The starting design is a 65-residue, three-helix minibinder that lies mostly against the β-strands of its target, holo-[acyl-carrier-protein] synthase from Lactobacillaceae.

Target sequence: MIIGIGNDVAELDRFKEHVLQNDGFARKVLTPAELAVYETLEETGQVRFLAGRFSVKESFAKALGTGIGKGVAFQDIQTINNQQGKPITSARIFHGRILTTITHSRTEAYTIVLLED

Starting design: GSEEQREALEEFVRESPDERSRRIVRTLLRLLERLRAAAIDGEPDGKEMNRRLQRELDALIAREQ

Backbone model:
């Protein structure tokens, strides 16, 4: 049974300074496993990755009917691509099926998270 | 892009155990098509479109309870 759907858009420009200044924002948002992937990327890729993963976490929180900060933290939600390049989301607070889609334009990351219990 | 998103949603629902989930995904796909058409016609920016879509998604889930 689908219990929630969240969608989110994040402008890439919002994340450029966090990446350039290395100000700790990425470390707050990304789980250790996500951060490890992030650190392998060139700067442009880092901006897109950070925006995408931030947006997935926002979409997840919306799908639960909350927002980040009401029992749902950035570190609770992890998205790692499988060998086929598909984003796979897991979360400490939800054990059902999770569908995540991430698309990018030149200026934005767009995400949808669908929760099935 | 949008075709990949469509395919992922369709695959997800094929694996779902119930008809309610299929109705929800079909409605989601129609909403996404409508929003793409509105964007072509010069409708609101991505943030406004996102807020409108989210309100409709929340209503859809509530309606299908």
């Amino acid at each position: 049974m689908i219990i929630g759907i969240g969608n989110d858009v994040a402008e890439l420009d919002r994340f450029k300074e966090h990446v350039l200044q290395n100000d700790g924002f990425a470390r707050k948002v990304l789980t250790p496993a996500e951060l490890a992937v992030y650190e392998t990327l060139e700067e442009t890729g880092q901006v897109r990755f950070l925006a995408g993963r931030f947006s997935v976490k926002e979409s997840f929180a919306k799908a639960l009917g909350t927002g980040i900060g009401k029992g749902v933290a950035f570190q609770d939600i992890q998205t790692i691509n499988n060998q086929q390049g598909k984003p796979i989301t897991s979360a400490r607070i939800f054990h059902g099926r999770i569908l995540t889609t991430i698309t990018h334009s030149r200026t934005e990351a767009y995400t949808i998270v669908l929760l099935e219990d | 892009g949008s075709e990949e998103q469509r395919e992922a949603l369709e695959e997800f629902v094929r694996e779902s155990p119930d008809e309610r989930s299929r109705r929800i995904v079909r409605t989601l796909l129609r909403l996404l098509e409508r929003l793409r058409a509105a964007a072509i016609d010069g409708e609101p920016d991505g943030k406004e479109m996102n807020r409108r879509l989210q309100r409709e998604l929340d209503a859809l889930i509530a309606r299908e309870q």

Binder helices 1 and 2 cover hydrophobic target residues, including Ile2, Leu99, Ile112 and Leu114. Helix 3 follows the target's strand from Ile3 to Val9, making hydrogen bonds around Asn7.

All structures and binding changes here are computational predictions, not experimental observations. Each trial mutates the reference, meaning the best design so far, and is compared with it.

## Trial 1

Q: What do Q5E and E15Q in helix 1 do, together with D18N in the following loop?

A: Predicted affinity stays about the same, and the starting design remains the reference. Glu5 still rests on target Thr101 but lacks the hydrogen bond Gln5 makes there. Gln15 replaces a salt bridge to target Arg97 with a hydrogen bond, and residue 18 loses its faint contact with target Met1.

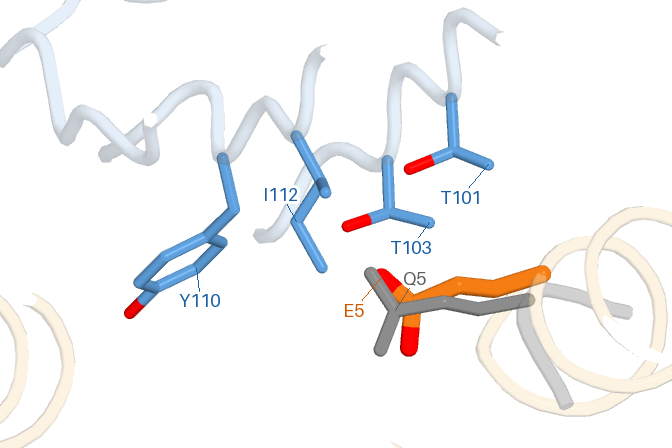
Q5E is shown with the old side chain in gray, the new one in orange, and target Thr101, Thr103, Tyr110 and Ile112 in blue. Throughout, dashed lines are the polar contacts of just the one model drawn; some don't hold up in repeat predictions, and the text doesn't count them.

## Trial 2

Q: What happens with N50S in helix 3?

A: Predicted affinity increases, and N50S is carried forward. Asn50 hydrogen-bonds to target Asn7 and Lys62 and lies against Asn7, Asp8 and Val9. Ser50 keeps only hydrogen bonding to Asn7 and contact with Val9. The shorter side chain may fit more comfortably against the strand, despite touching less of it.

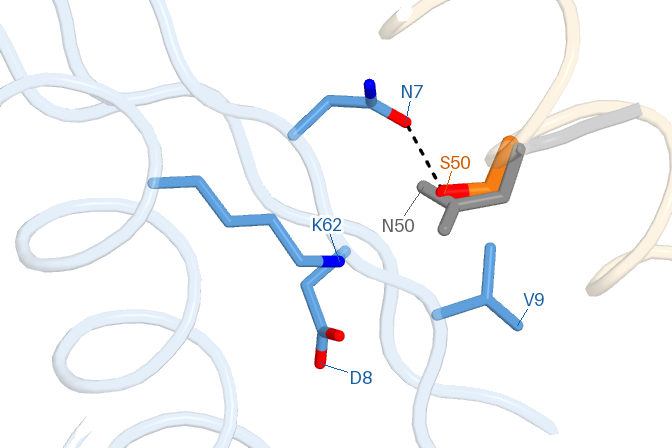
N50S is shown beside target Asn7, Asp8, Val9 and Lys62.

## Trial 3

Q: How does the design respond to D18N in the loop with I61Q in helix 3?

A: Predicted affinity decreases sharply, so neither is kept. Ile61 covers target Ile3, Gly4 and Ile5, whereas Gln61 rests only on Gly4 and hydrogen-bonds to the Ile3 backbone. Binder Arg20 also loses its hold on target Met1 and Ile2, while residue 18 remains peripheral. Lost hydrophobic packing at position 61 is a plausible cause, though not an isolated one.

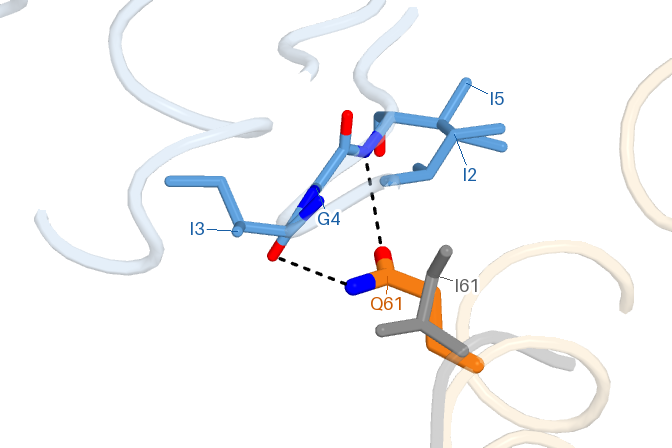
I61Q appears with target Ile2, Ile3, Gly4 and Ile5.

## Trial 4

Q: What is the effect of L28K in helix 2?

A: There is a large decrease in predicted affinity, and Leu28 stays. The leucine sits against target Ile5, but with lysine the binder cannot be placed reliably on the target. A likely reason is the cost of burying a charge on a hydrophobic surface.

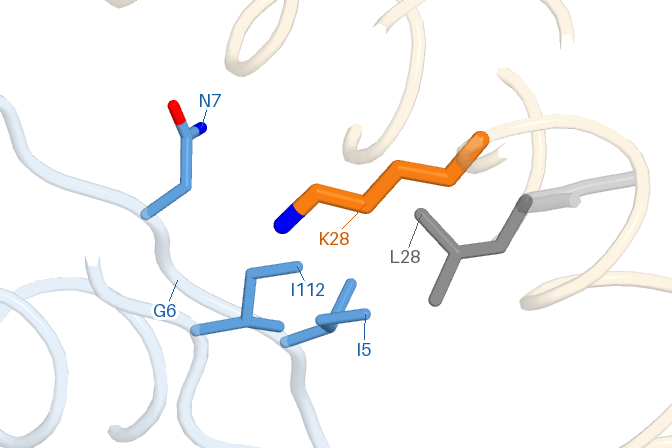
L28K is shown with target Ile5, Gly6, Asn7 and Ile112.

## Trial 5

Q: What comes of F12Y, S21D and G46I, in helices 1, 2 and 3 respectively?

A: Together they increase predicted affinity, and all three enter the reference. Phe12 touches target Arg97, Leu99, Leu114 and Glu116; Tyr12 meets target Ile2 and Glu116, hydrogen-bonding to the latter. Asp21 keeps serine's contact with target Ile2, bonds to its backbone and reaches Met1, although it lies near the like-charged target Glu116. Ile46 packs against target Val9 and Tyr110, where glycine offers almost nothing.

These gains apparently outweigh losses such as binder Glu15's salt bridge to target Arg97, but no single mutation can take the credit.

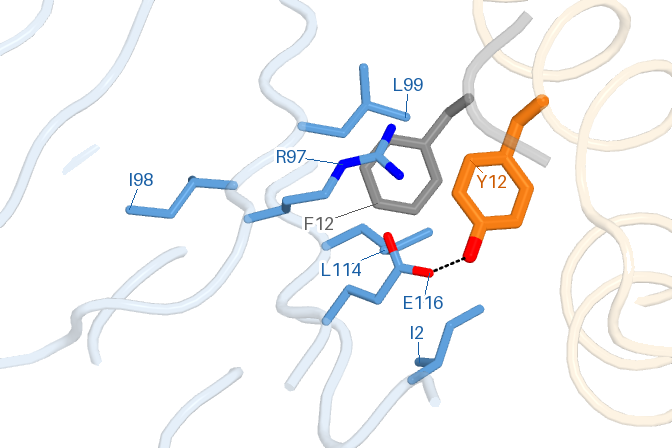
F12Y is shown among target Ile2, Arg97, Leu99, Leu114 and Glu116.

## Trial 6

Q: What follows from S2Q in helix 1 with I46W and L53H in helix 3?

A: Predicted affinity decreases greatly, and the reference stands. Gln2 makes firmer contact with target Thr103, and Trp46 keeps target Val9 while trading Tyr110 for Ser105 and Glu108. His53 only grazes target Asn7, where Leu53 sits firmly, and binder Leu28 leaves target Ile5. New contacts, including a salt bridge from binder Glu43 to target Arg106, seem unable to repay the lost packing.

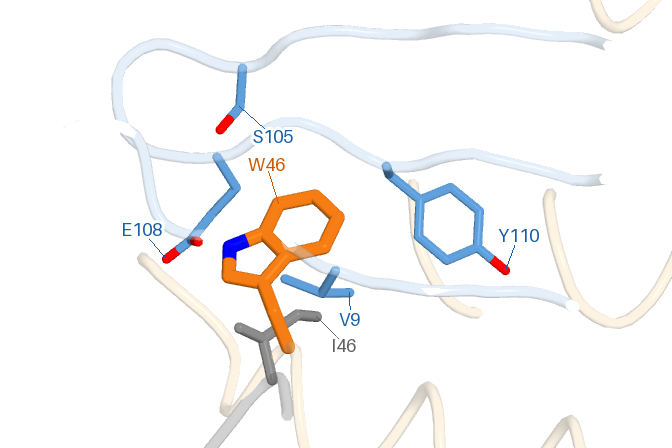
I46W appears beside target Val9, Ser105, Glu108 and Tyr110.

## Trial 7

Q: How do R20L in helix 2 and I61V in helix 3 fare?

A: The pair decreases predicted affinity and is dropped. Arg20 lies against target Met1 and hydrogen-bonds to the Ile2 backbone, while Leu20 makes no lasting contact. Val61 retains target Gly4 and Ile5 and adds Ile3. Losing arginine may therefore be the greater cost, even though binder Gln65 picks up similar contacts, but neither mutation is tested alone.

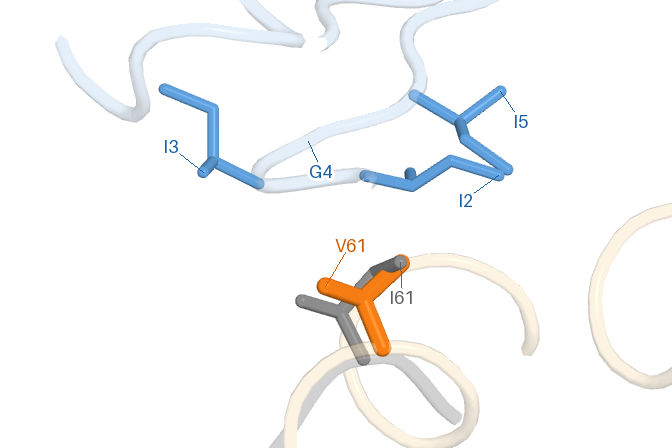
I61V is shown with target Ile2, Ile3, Gly4 and Ile5.

## Trial 8

Q: What happens when Y12N in helix 1 joins R20Y and L28F in helix 2?

A: Predicted affinity decreases steeply, and none is retained. No dependable bound arrangement emerges, so the new contacts are unknown. Asn12 removes the ring that meets target Ile2 and Glu116, Tyr20 replaces a partner of the target's Ile2 backbone, and Phe28 adds bulk where leucine meets target Ile5 and Ile112. Any of these could contribute.

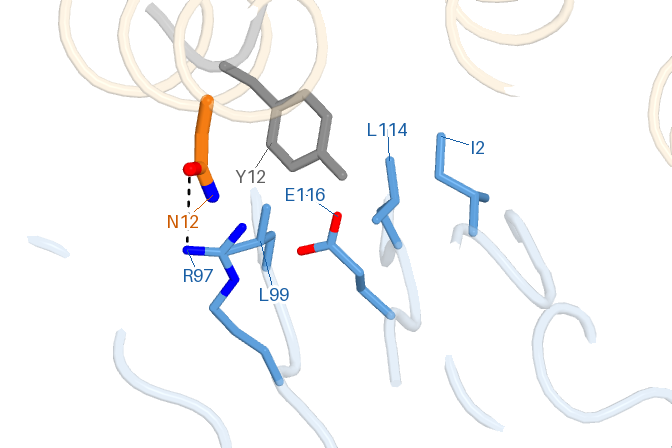
Y12N appears with target Ile2, Arg97, Leu99, Leu114 and Glu116.

## Trial 9

Q: What about I24V and V25F in helix 2 with L57R in helix 3?

A: A large decrease in predicted affinity leaves the reference in place. In the reference, Ile24 contacts target Ile2, Val25 brushes target Ile2 and Leu114, and Leu57 contacts target Ile5. The variant's position on the target is uncertain. Charge beside Ile5, crowding by Phe25 and looser packing by Val24 are all possible causes.

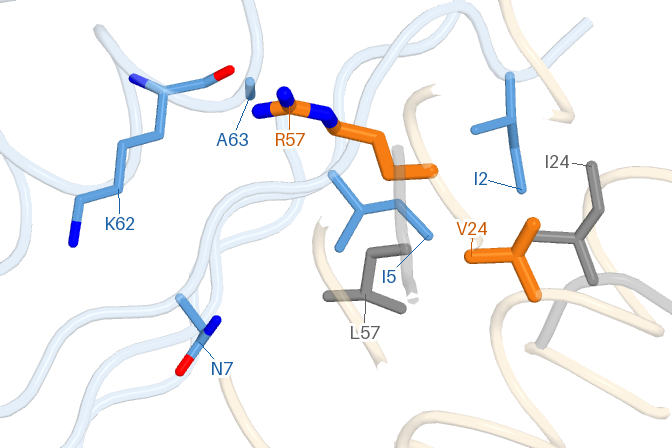
L57R and I24V are laid onto the earlier design's pose, with target Ile2, Ile5, Asn7, Lys62 and Ala63.

## Trial 10

Q: What do I46H and I61Y, toward opposite ends of helix 3, do?

A: They decrease predicted affinity substantially, so both isoleucines stay. His46 keeps target Val9 but exchanges contact with Tyr110 for a hydrogen bond to Glu108. Tyr61 shifts its packing from target Ile5 to Ile2 and bonds to the Gly4 and Ile5 backbone. Between them, binder Gln54 stops packing against target Gly6 and Lys62, suggesting that the rings disturb how the helix sits.

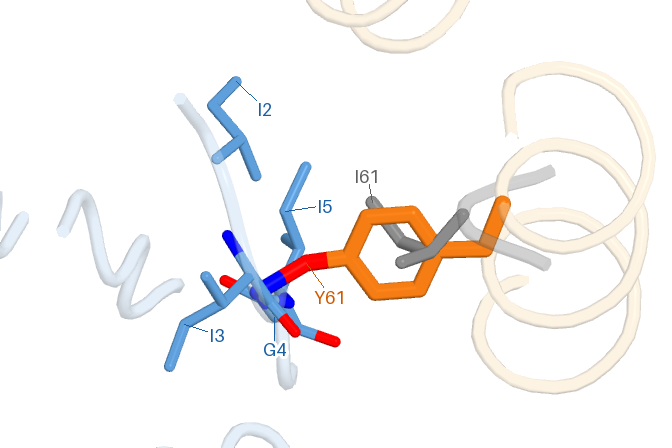
I61Y is shown beside target Ile2, Ile3, Gly4 and Ile5.

## Trial 11

Q: How does L57F in helix 3 compare with the reference?

A: Predicted affinity decreases, and Leu57 is retained. Phe57 keeps leucine's contact with target Ile5 and also reaches Asn7, so the contacts alone do not explain the result. The rigid ring may be too bulky for this site.

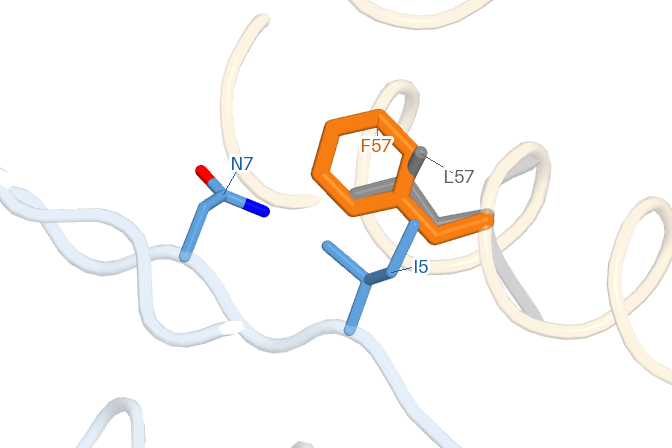
L57F appears with target Ile5 and Asn7.

## Trial 12

Q: What results from I40A in helix 2 and R52L in helix 3?

A: An increase in predicted affinity makes this variant the reference. Neither position has a consistent target contact before or after, though binder Asp21 gains a hydrogen bond to the target's Met1 backbone. The effect is presumably indirect, perhaps through how the helices settle together, and cannot be assigned to either mutation.

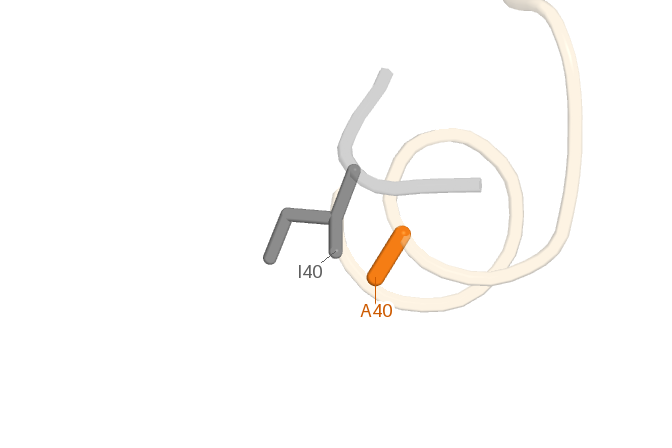
I40A is shown with no target residue close enough to be drawn.

## Trial 13

Q: What is the outcome of L32I in helix 2 with K47E and Q54S in helix 3?

A: Predicted affinity decreases markedly, and all three are discarded. Gln54 hydrogen-bonds to the target backbone at Ile5 and Asn7 and lies against Gly6 and Lys62; the shorter Ser54 only bonds to Asn7. Residue 32 loosens its contact with target Ile112, and residue 47 loses target Val9. Each site gives something up, so the cost may be shared.

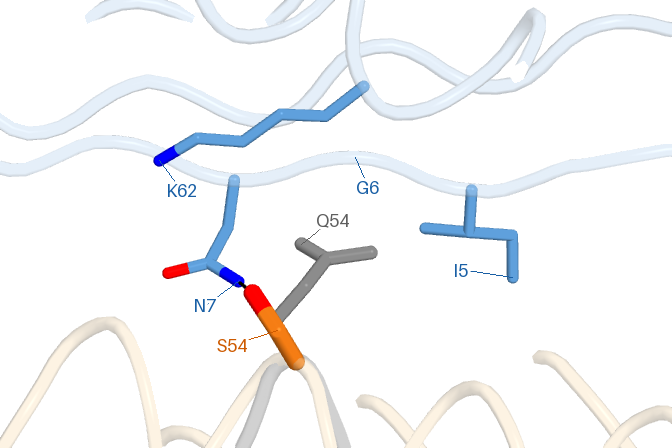
Q54S is shown with target Ile5, Gly6, Asn7 and Lys62.

## Trial 14

Q: What does the loop mutation D18N do alone?

A: Predicted affinity is essentially unchanged, and Asp18 stays. Aspartate has no persistent target contact here, and asparagine merely skims target Met1. This points further toward I61Q as the cause in trial 3, although the reference has since changed.

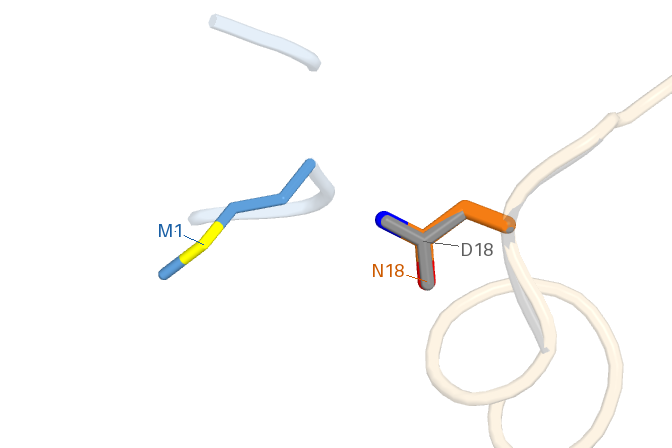
D18N appears beside target Met1.

## Trial 15

Q: What happens with L57I in helix 3?

A: Predicted affinity holds roughly level, and the reference keeps leucine. Both side chains rest on target Ile5, though binder Gln5 loses target Thr103 and binder Leu28 loses target Ile112. Taken with L57F, this suggests that the site suits an aliphatic side chain of about leucine's size.

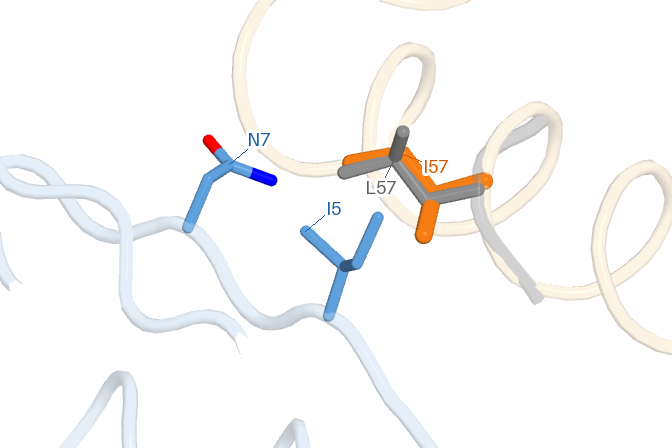
L57I is shown with target Ile5 and Asn7.

## Trial 16

Q: How do S2G and E11Q in helix 1 and E19P in helix 2 affect the design?

A: They leave predicted affinity about where it is and are not adopted. Residue 2 hardly reaches target Thr103 in either form, and residue 19 stays off the interface. Gln11 loses glutamate's salt bridge to target Lys86, which seems dispensable in this combination.

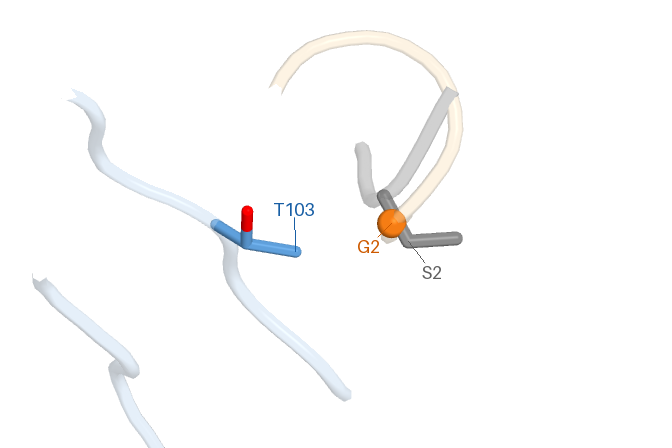
S2G appears near target Thr103.

## What the target favors

The best design is the reference from trial 12, carrying F12Y, S21D, I40A, G46I, N50S and R52L. Its predicted affinity is greatly increased over the start, and its interface is modelled with confidence.

Final design: GSEEQREALEEYVRESPDERDRRIVRTLLRLLERLRAAAADGEPDIKEMSRLLQRELDALIAREQ

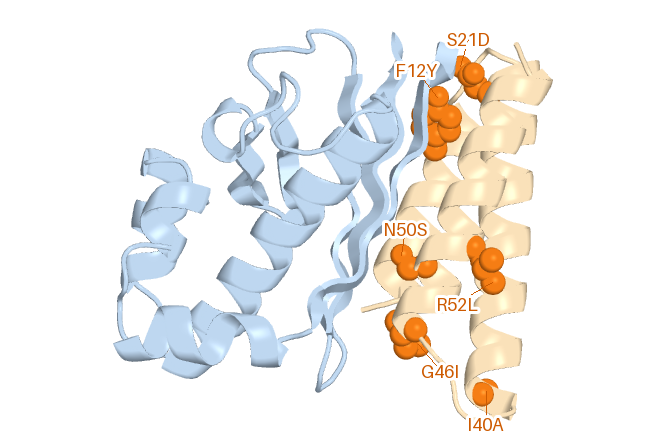
The whole final complex shows the target in pale blue and the binder in pale orange, with side chains that differ from the start as orange spheres.

The predictions favor a binder that follows the target from Met1 to Val9, covering its hydrophobic side chains and hydrogen-bonding to its backbone. Aliphatic binder residues supply much of the cover: Leu28, Leu57 and Ile61 on target Ile5, Ile24 on target Ile2, Leu32 on target Ile112, and Ile46 on target Val9. At target Asn7, a small polar Ser50 is preferred to asparagine, flanked by binder Leu53 and the longer, hydrogen-bonding Gln54. Binder Arg20 and Asp21 bond to the target's N-terminal backbone, while Tyr12 combines aromatic packing with a hydrogen bond to target Glu116. Only positions 28, 50 and 57 among these are tested singly, so the other preferences are less certain.

The predictions argue against lysine at binder position 28 and phenylalanine at 57. More tentatively, they disfavor rings at 46 and 61, polar replacements at the aliphatic sites, and shorter side chains at 12, 20 and 54. They tend to reward side chains that fit the strand over those that simply add contacts.